The target was a bacterial tRNA-specific adenosine deaminase, an enzyme that converts adenosine to inosine in tRNA. Its binding site lay mainly along two helices, one near each end of the chain, with a strand and nearby loops at the edge.

Target sequence: MPLHSPPPLNWRSLMDVAFGQACKAAQIGEIPVGAALFTLTGELIAQAHNQPIGLHDPTGHAEILCLRKAATTVQNYRLKDTILAVTLEPCIMCTGALIHARVAGVVIGALDKRTGAMLSNLDGAKLSFSNHHMWTISGVMENECSSILKRFFLNKRNKQQK

The starting design was a 65-residue minibinder with two helices: ESVFDKFSDKELFMMLREISEKQYKVERLRDRAAAAGEPEELVQYYDATYDRLKAKKDEIIRVLQ

Backbone model:
Amino acid sequence: MPLHSPPPLNWRSLMDVAFGQACKAAQIGEIPVGAALFTLTGELIAQAHNQPIGLHDPTGHAEILCLRKAATTVQNYRLKDTILAVTLEPCIMCTGALIHARVAGVVIGALDKRTGAMLSNLDGAKLSFSNHHMWTISGVMENECSSILKRFFLNKRNKQQK
Amino acid sequence: ESVFDKFSDKELFMMLREISEKQYKVERLRDRAAAAGEPEELVQYYDATYDRLKAKKDEIIRVLQ
Repeated sequence: MPLHSPPPLNWRSLMDVAFGQACKAAQIGEIPVGAALFTLTGELIAQAHNQPIGLHDPTGHAEILCLRKAATTVQNYRLKDTILAVTLEPCIMCTGALIHARVAGVVIGALDKRTGAMLSNLDGAKLSFSNHHMWTISGVMENECSSILKRFFLNKRNKQQK
Repeated sequence: ESVFDKFSDKELFMMLREISEKQYKVERLRDRAAAAGEPEELVQYYDATYDRLKAKKDEIIRVLQ
């Protein structure tokens, strides 16, 4: 396991990119989750937002789409020495994808108490049977990330306009 | 009372996206200027720009809450 600690980066700056993608998802009626992948020096490789509805793809989560775009760009499914910023804690599917991609670390906005699989329901970054472990940082732009989710779901229930 | 009260949620999400994109770009410009040894006044200008964008973003978030 070649990297055990996060490099000294400005995590809010990285999350700003993921947060912008979350806002894009909200604009088109998708649950507002965004993701972005960076080098260990903070250079952007790829970004994506949640869109399982628009793609008719149950795996169309921000993390999955971001990893696919990054892998195509670098022409390699292994994305070692990278950092994923994501506005909502990854579920078990996306955690597994991050392990397969050899992502070094994950920067998380809001926790997902229901299905989050890195901190909330499972220590998915450090599974005992996995030969790949990731560091995690949570709470980055947490208020912003959770606010757009709460507003999106409030609007979807019964409110159209103020 | 906020100037943002008149906008729809879709418009507010668009503004938040645009602000976040600008914040990332400004931070990259700031980091490049600092690493290149540019005048401190330029670095301070980028920091102030980031802060103004953050204040606008915070106001929009308050409206959405």

All structures and outcomes described here were computed, and none was measured. Each candidate was built from the best design so far, called the baseline, and compared with it.

## Candidate 1: position 61

The first swap was isoleucine 61 to arginine, in the binder's second helix, where Ile61 rested against the target's Glu144. Predicted affinity was far lower, and the binder could not be placed with confidence. Although arginine might have paired with the glutamate, it was probably too long and polar for this space.

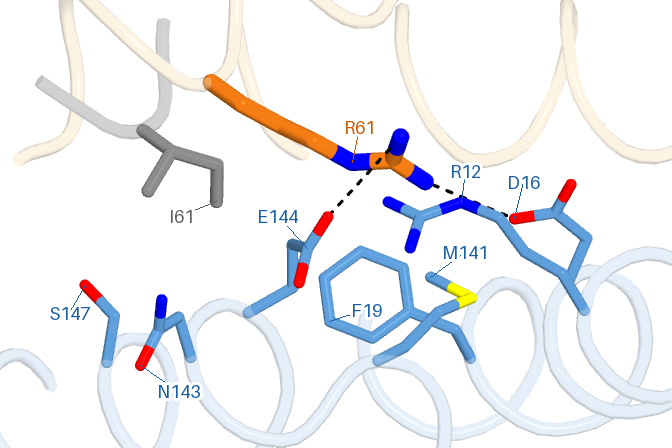
Isoleucine 61 to arginine, with the old side chain gray, the new one orange and target residues, including Phe19 and Glu144, blue. The close-ups each come from a single predicted structure, whose polar contacts are dashed; the description keeps to bonds found in a majority of the models.

## Candidate 2: position 14

In the binder's first helix, Met14 lay against the target's Gln27. Swapping methionine 14 to arginine gave higher predicted affinity, and this became the baseline. Arg14 kept that contact, while binder Lys57 came near the like-charged target Arg12. The contacts did not explain the gain, but a charged side chain may have suited a partly exposed position.

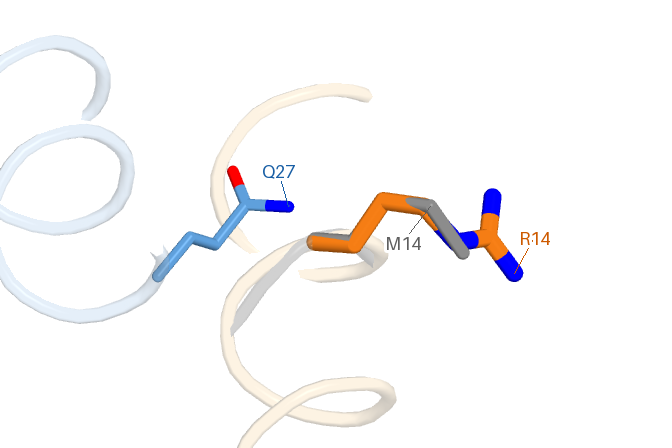
Methionine 14 to arginine, beside the target's Gln27.

## Candidate 3: position 20

This candidate changed serine 20 to tyrosine, at a first-helix position touching the target's Asp16. The result was much lower predicted affinity, with no reliable binding arrangement. The helices probably approached too closely here to admit an aromatic ring, and serine stayed.

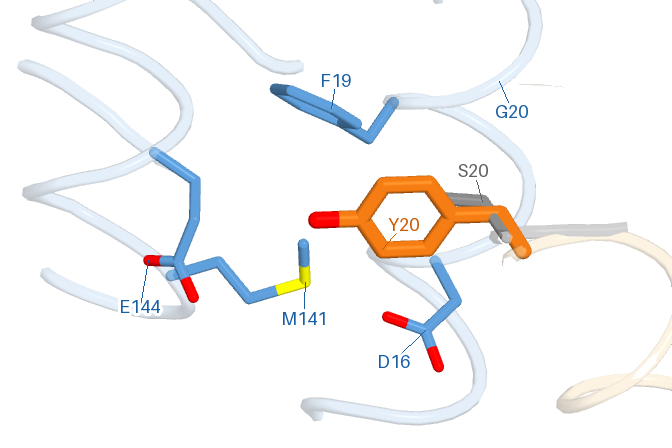
Serine 20 to tyrosine, near the target's Asp16, Phe19 and Gly20.

## Candidate 4: position 27

The binder's Glu27, in the first helix, hydrogen-bonded to target Asn10 and leaned on Ser13. With the swap of glutamate 27 to glutamine, predicted affinity was higher, so it was carried forward alongside Arg14.

The glutamine kept both contacts and also packed against Asn10. Nearby, binder Tyr24 gained packing and a backbone hydrogen bond with target Leu44, and binder Arg28 bonded to the backbone of target Thr41. Removing the charge while keeping a polar group may have let this end of the helix settle against the target's loop.

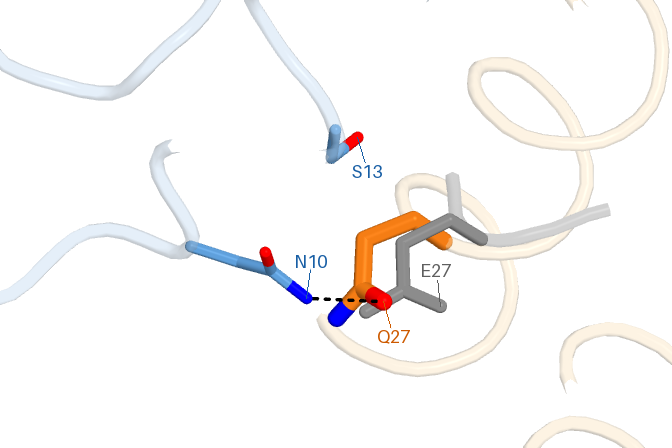
Glutamate 27 to glutamine, with the target's Asn10 and Ser13.

## Candidate 5: position 14

Swapping arginine 14 to glutamate reversed the charge of a residue that now only grazed the target's Gln27. Predicted affinity was about the same, and the baseline kept arginine. Glu14 hydrogen-bonded to that glutamine, and binder Phe13 added contacts with target Cys23 and Gln27. The sign of the charge seemed to matter little here.

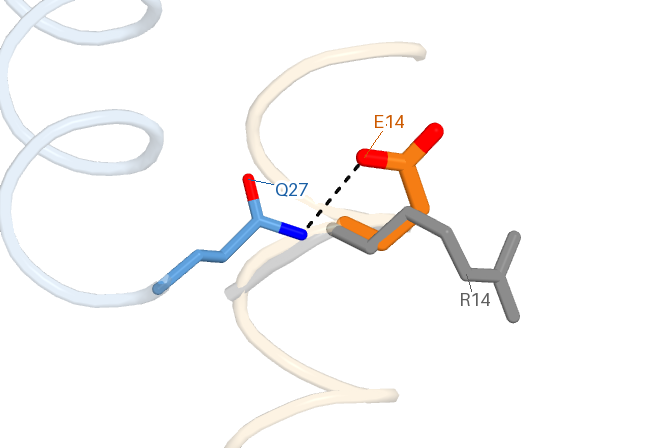
Arginine 14 to glutamate, next to the target's Gln27.

## Candidate 6: position 14

The same arginine, with its faint contact to target Gln27, was changed again, this time arginine 14 to tyrosine. Predicted affinity came out far lower. Tyrosine also hardly reached the glutamine, while binder Tyr24 and Arg28 lost their packing against target Leu44 and Gly42, respectively. Taken together, the variants suggested a preference for flexible, charged side chains over more hydrophobic ones, though the cause of the distant losses was unclear.

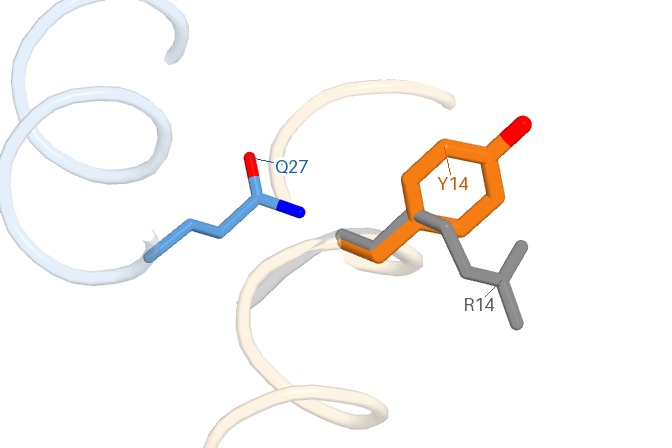
Arginine 14 to tyrosine, shown with the target's Gln27.

## Candidate 7: position 57

From the binder's second helix, Lys57 formed a salt bridge with target Asp16 and lay against Phe19. Changing lysine 57 to valine left predicted affinity much lower and the binder's placement uncertain. A short, uncharged valine could not form the salt bridge and probably fell short of the aromatic ring too.

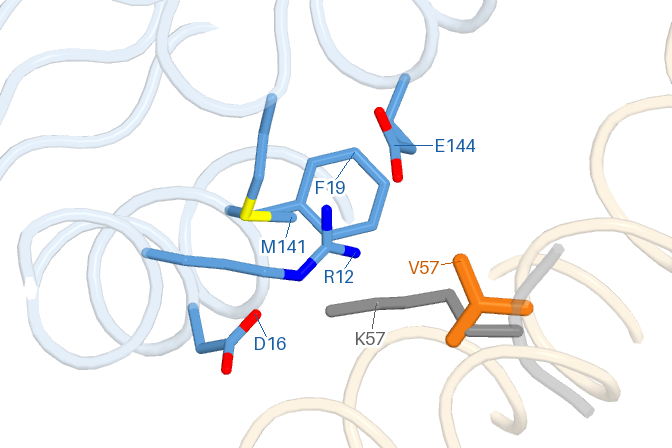
Lysine 57 to valine, among the target's Asp16, Phe19 and Glu144.

## Candidate 8: position 13

The swap of phenylalanine 13 to tryptophan enlarged a first-helix ring that sat against the target's Ala26 and Ile148. This candidate had lower predicted affinity than the baseline. Trp13 kept Ala26 and reached target Gln27 and Phe152, but lost Ile148. The larger ring may have fitted less well between the two target helices.

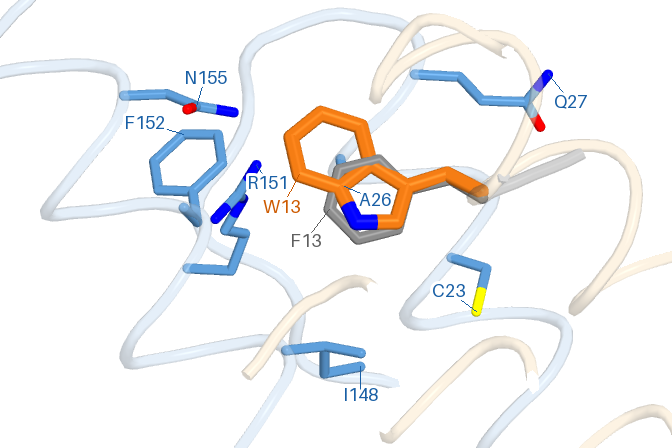
Phenylalanine 13 to tryptophan, with the target's Ala26, Gln27, Ile148 and Phe152.

## Candidate 9: position 65

At the binder's C-terminus, Gln65 hydrogen-bonded to the target's Asn143 and Ser147. Swapping glutamine 65 to glutamate left predicted affinity essentially unchanged, and the swap was not kept. Glu65 held on to Asn143 alone, which suggested that the bond to Ser147 was dispensable.

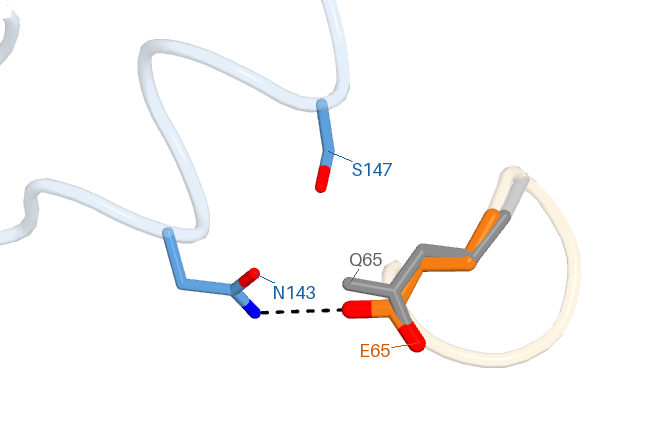
Glutamine 65 to glutamate, beside the target's Asn143 and Ser147.

## Candidate 10: position 24

The binder's Tyr24, in the first helix, packed against target Val17, Phe38 and Leu44 and hydrogen-bonded to the backbone of Gly42 and Leu44. After the swap of tyrosine 24 to threonine, predicted affinity was far lower, and no dependable model of the complex emerged. Threonine retained a hydroxyl but was probably too short to cover the hydrophobic patch or reach the loop.

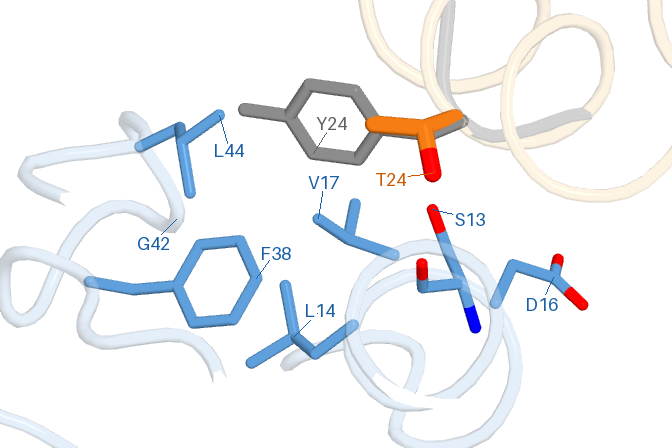
Tyrosine 24 to threonine, laid onto the baseline's pose near the target's Val17, Phe38 and Leu44.

## Candidate 11: positions 24 and 61

Two swaps came together, tyrosine 24 to valine and isoleucine 61 to tyrosine. Binder Tyr24 had covered the patch around target Phe38, and Ile61 had touched target Glu144. Predicted affinity was much lower for the pair, with no trustworthy placement. Losing the ring at 24 was a plausible cause, given the threonine result, but crowding at 61 could also have contributed.

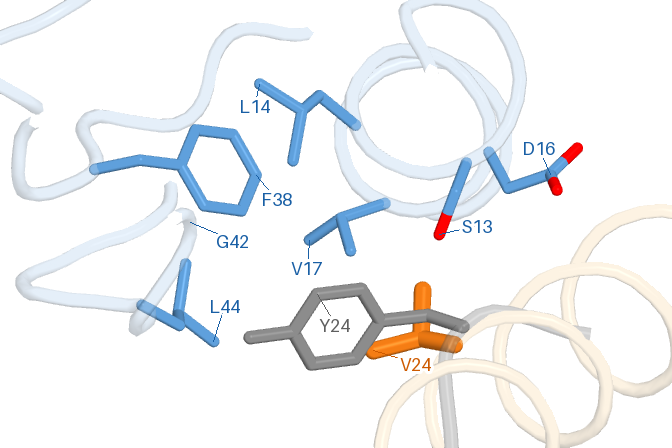
Tyrosine 24 to valine, overlaid on the baseline's pose with the target's Val17, Phe38 and Leu44.

## Candidate 12: position 6

Lys6 sat in a loop near the binder's N-terminus and had no consistent contact with the target. Swapping lysine 6 to leucine made predicted affinity far lower. Leucine made no lasting contact either, so the interface offered no explanation. An effect on the binder's own shape was possible.

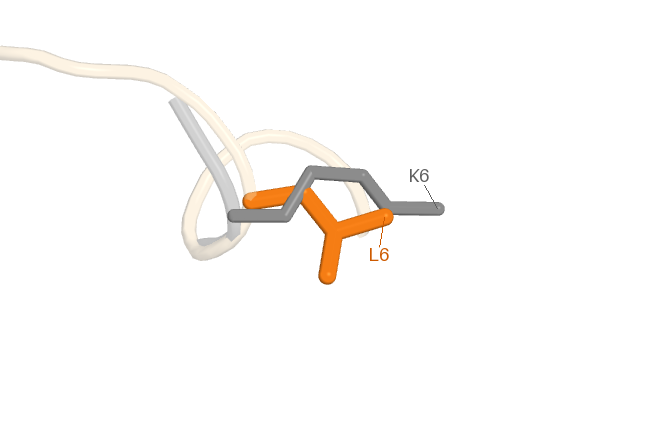
Lysine 6 to leucine, with no target residue close enough to be drawn.

## Candidate 13: positions 13 and 65

This candidate combined phenylalanine 13 to tyrosine with glutamine 65 to methionine. The old ring had touched target Ala26 and Ile148, and the glutamine had bonded to target Asn143 and Ser147. Together the swaps gave lower predicted affinity.

Tyr13 kept the ring's contacts and added target Cys23 and Gln27, whereas Met65 only brushed Ser147. Binder Asp9 also stopped packing against target Arg151. The cost might have come from the lost terminal hydrogen bonds or from a hydroxyl in a hydrophobic spot, but neither swap was tested alone.

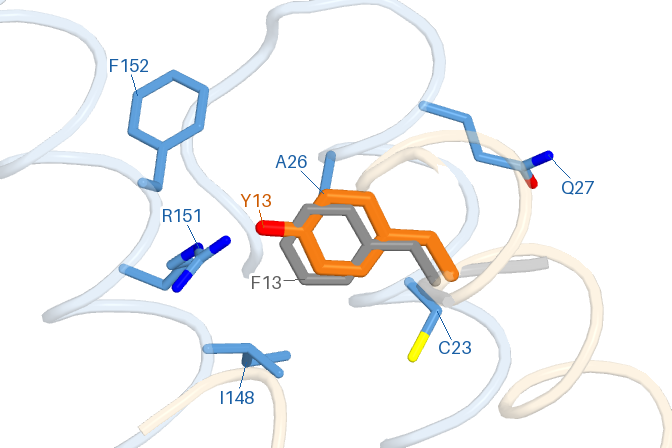
Phenylalanine 13 to tyrosine, among the target's Cys23, Ala26, Gln27 and Ile148.

## Candidate 14: position 64

At the end of the binder's second helix, Leu64 met target Arg151 through packing and a backbone hydrogen bond. Predicted affinity held about level on swapping leucine 64 to tryptophan, so leucine stayed. Trp64 lay against target Ile148 and Arg151 but lacked the hydrogen bond. Binder Phe13 and Ile61 picked up target Cys23 and Ser147, respectively, while binder Arg28 lost its packing with Gly42. The gains and losses may have cancelled.

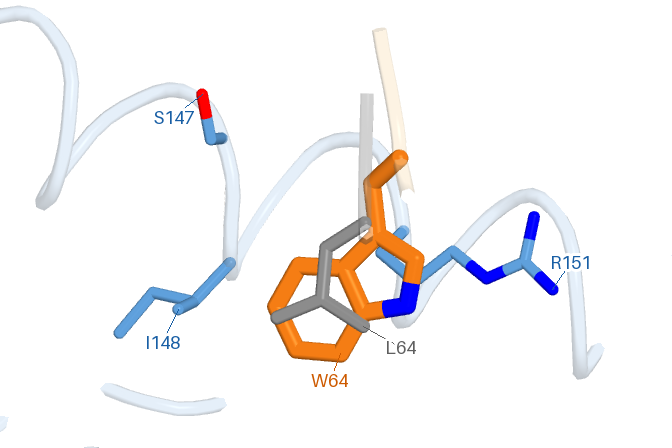
Leucine 64 to tryptophan, near the target's Ser147, Ile148 and Arg151.

## Candidate 15: position 24

Swapping tyrosine 24 to glutamine put a flexible amide in place of the ring that spanned target Val17, Phe38 and Leu44. Far lower predicted affinity followed. Gln24 retained only Val17, and other contacts went too, including binder Ser20 with target Asp16 and the bond from binder Arg28 to target Thr41. As with the smaller replacements, the likely lesson was that tyrosine anchored this end of the interface.

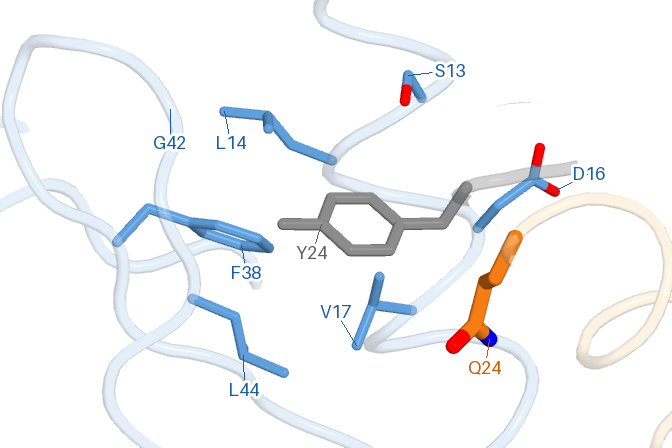
Tyrosine 24 to glutamine, with the target's Val17, Phe38, Gly42 and Leu44.

## Candidate 16: positions 17 and 54

This candidate paired arginine 17 to alanine with lysine 54 to glutamine. In the first helix, Arg17 had touched target Gly20 and Lys24 and hydrogen-bonded to target Gln27. In the second, Lys54 had rested against the like-charged target Arg12. Predicted affinity was higher, and both swaps were kept.

Ala17 still met Gly20 and Lys24, while Gln54 only skimmed target Arg12 and Glu144. Binder Glu21 gained a salt bridge with Lys24, and binder Phe13 and Arg14 gained packing, although binder Gln27 lost its hold on target Asn10. Removing positive charges near the target's Lys24 and Arg12 probably eased repulsion, but neither swap could be credited alone.

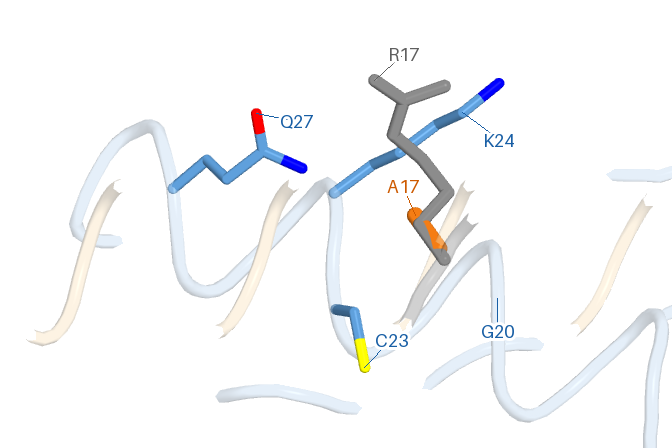
Arginine 17 to alanine, facing the target's Gly20, Cys23, Lys24 and Gln27.

## The resulting design

Candidate 16 was the best overall, with far higher predicted affinity than the start. It carried methionine 14 to arginine, arginine 17 to alanine, glutamate 27 to glutamine and lysine 54 to glutamine.

Final sequence: ESVFDKFSDKELFRMLAEISEKQYKVQRLRDRAAAAGEPEELVQYYDATYDRLQAKKDEIIRVLQ

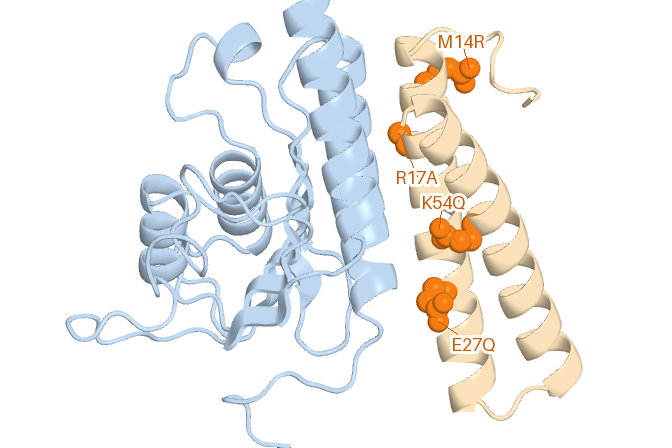
The whole final complex, with the target pale blue, the binder pale orange and side chains that differ from the start as orange spheres.

The predictions favored a binder with an aromatic anchor toward each end of the site: Tyr24 against target Val17, Phe38 and Leu44, and Phe13 against target Cys23, Ala26 and Ile148. Between them, they favored a small Ser20 facing target Asp16, a long, positive Lys57 pairing with that aspartate, and a compact, hydrophobic Ile61. Binder Asp9, Leu16, Arg28 and Tyr50 also made modelled contacts, but were never varied.

Around this core, the preferred binder had a charged residue of either sign at 14, a neutral amide at 27 and uncharged residues at 17 and 54, at least in combination. Its C-terminus tolerated tryptophan at 64 or glutamate at 65. The changes to avoid, by these predictions, were removing the ring at 24, shortening Lys57 to valine, adding bulk at 13, 20 or 61, and placing tyrosine at 14 or leucine at 6.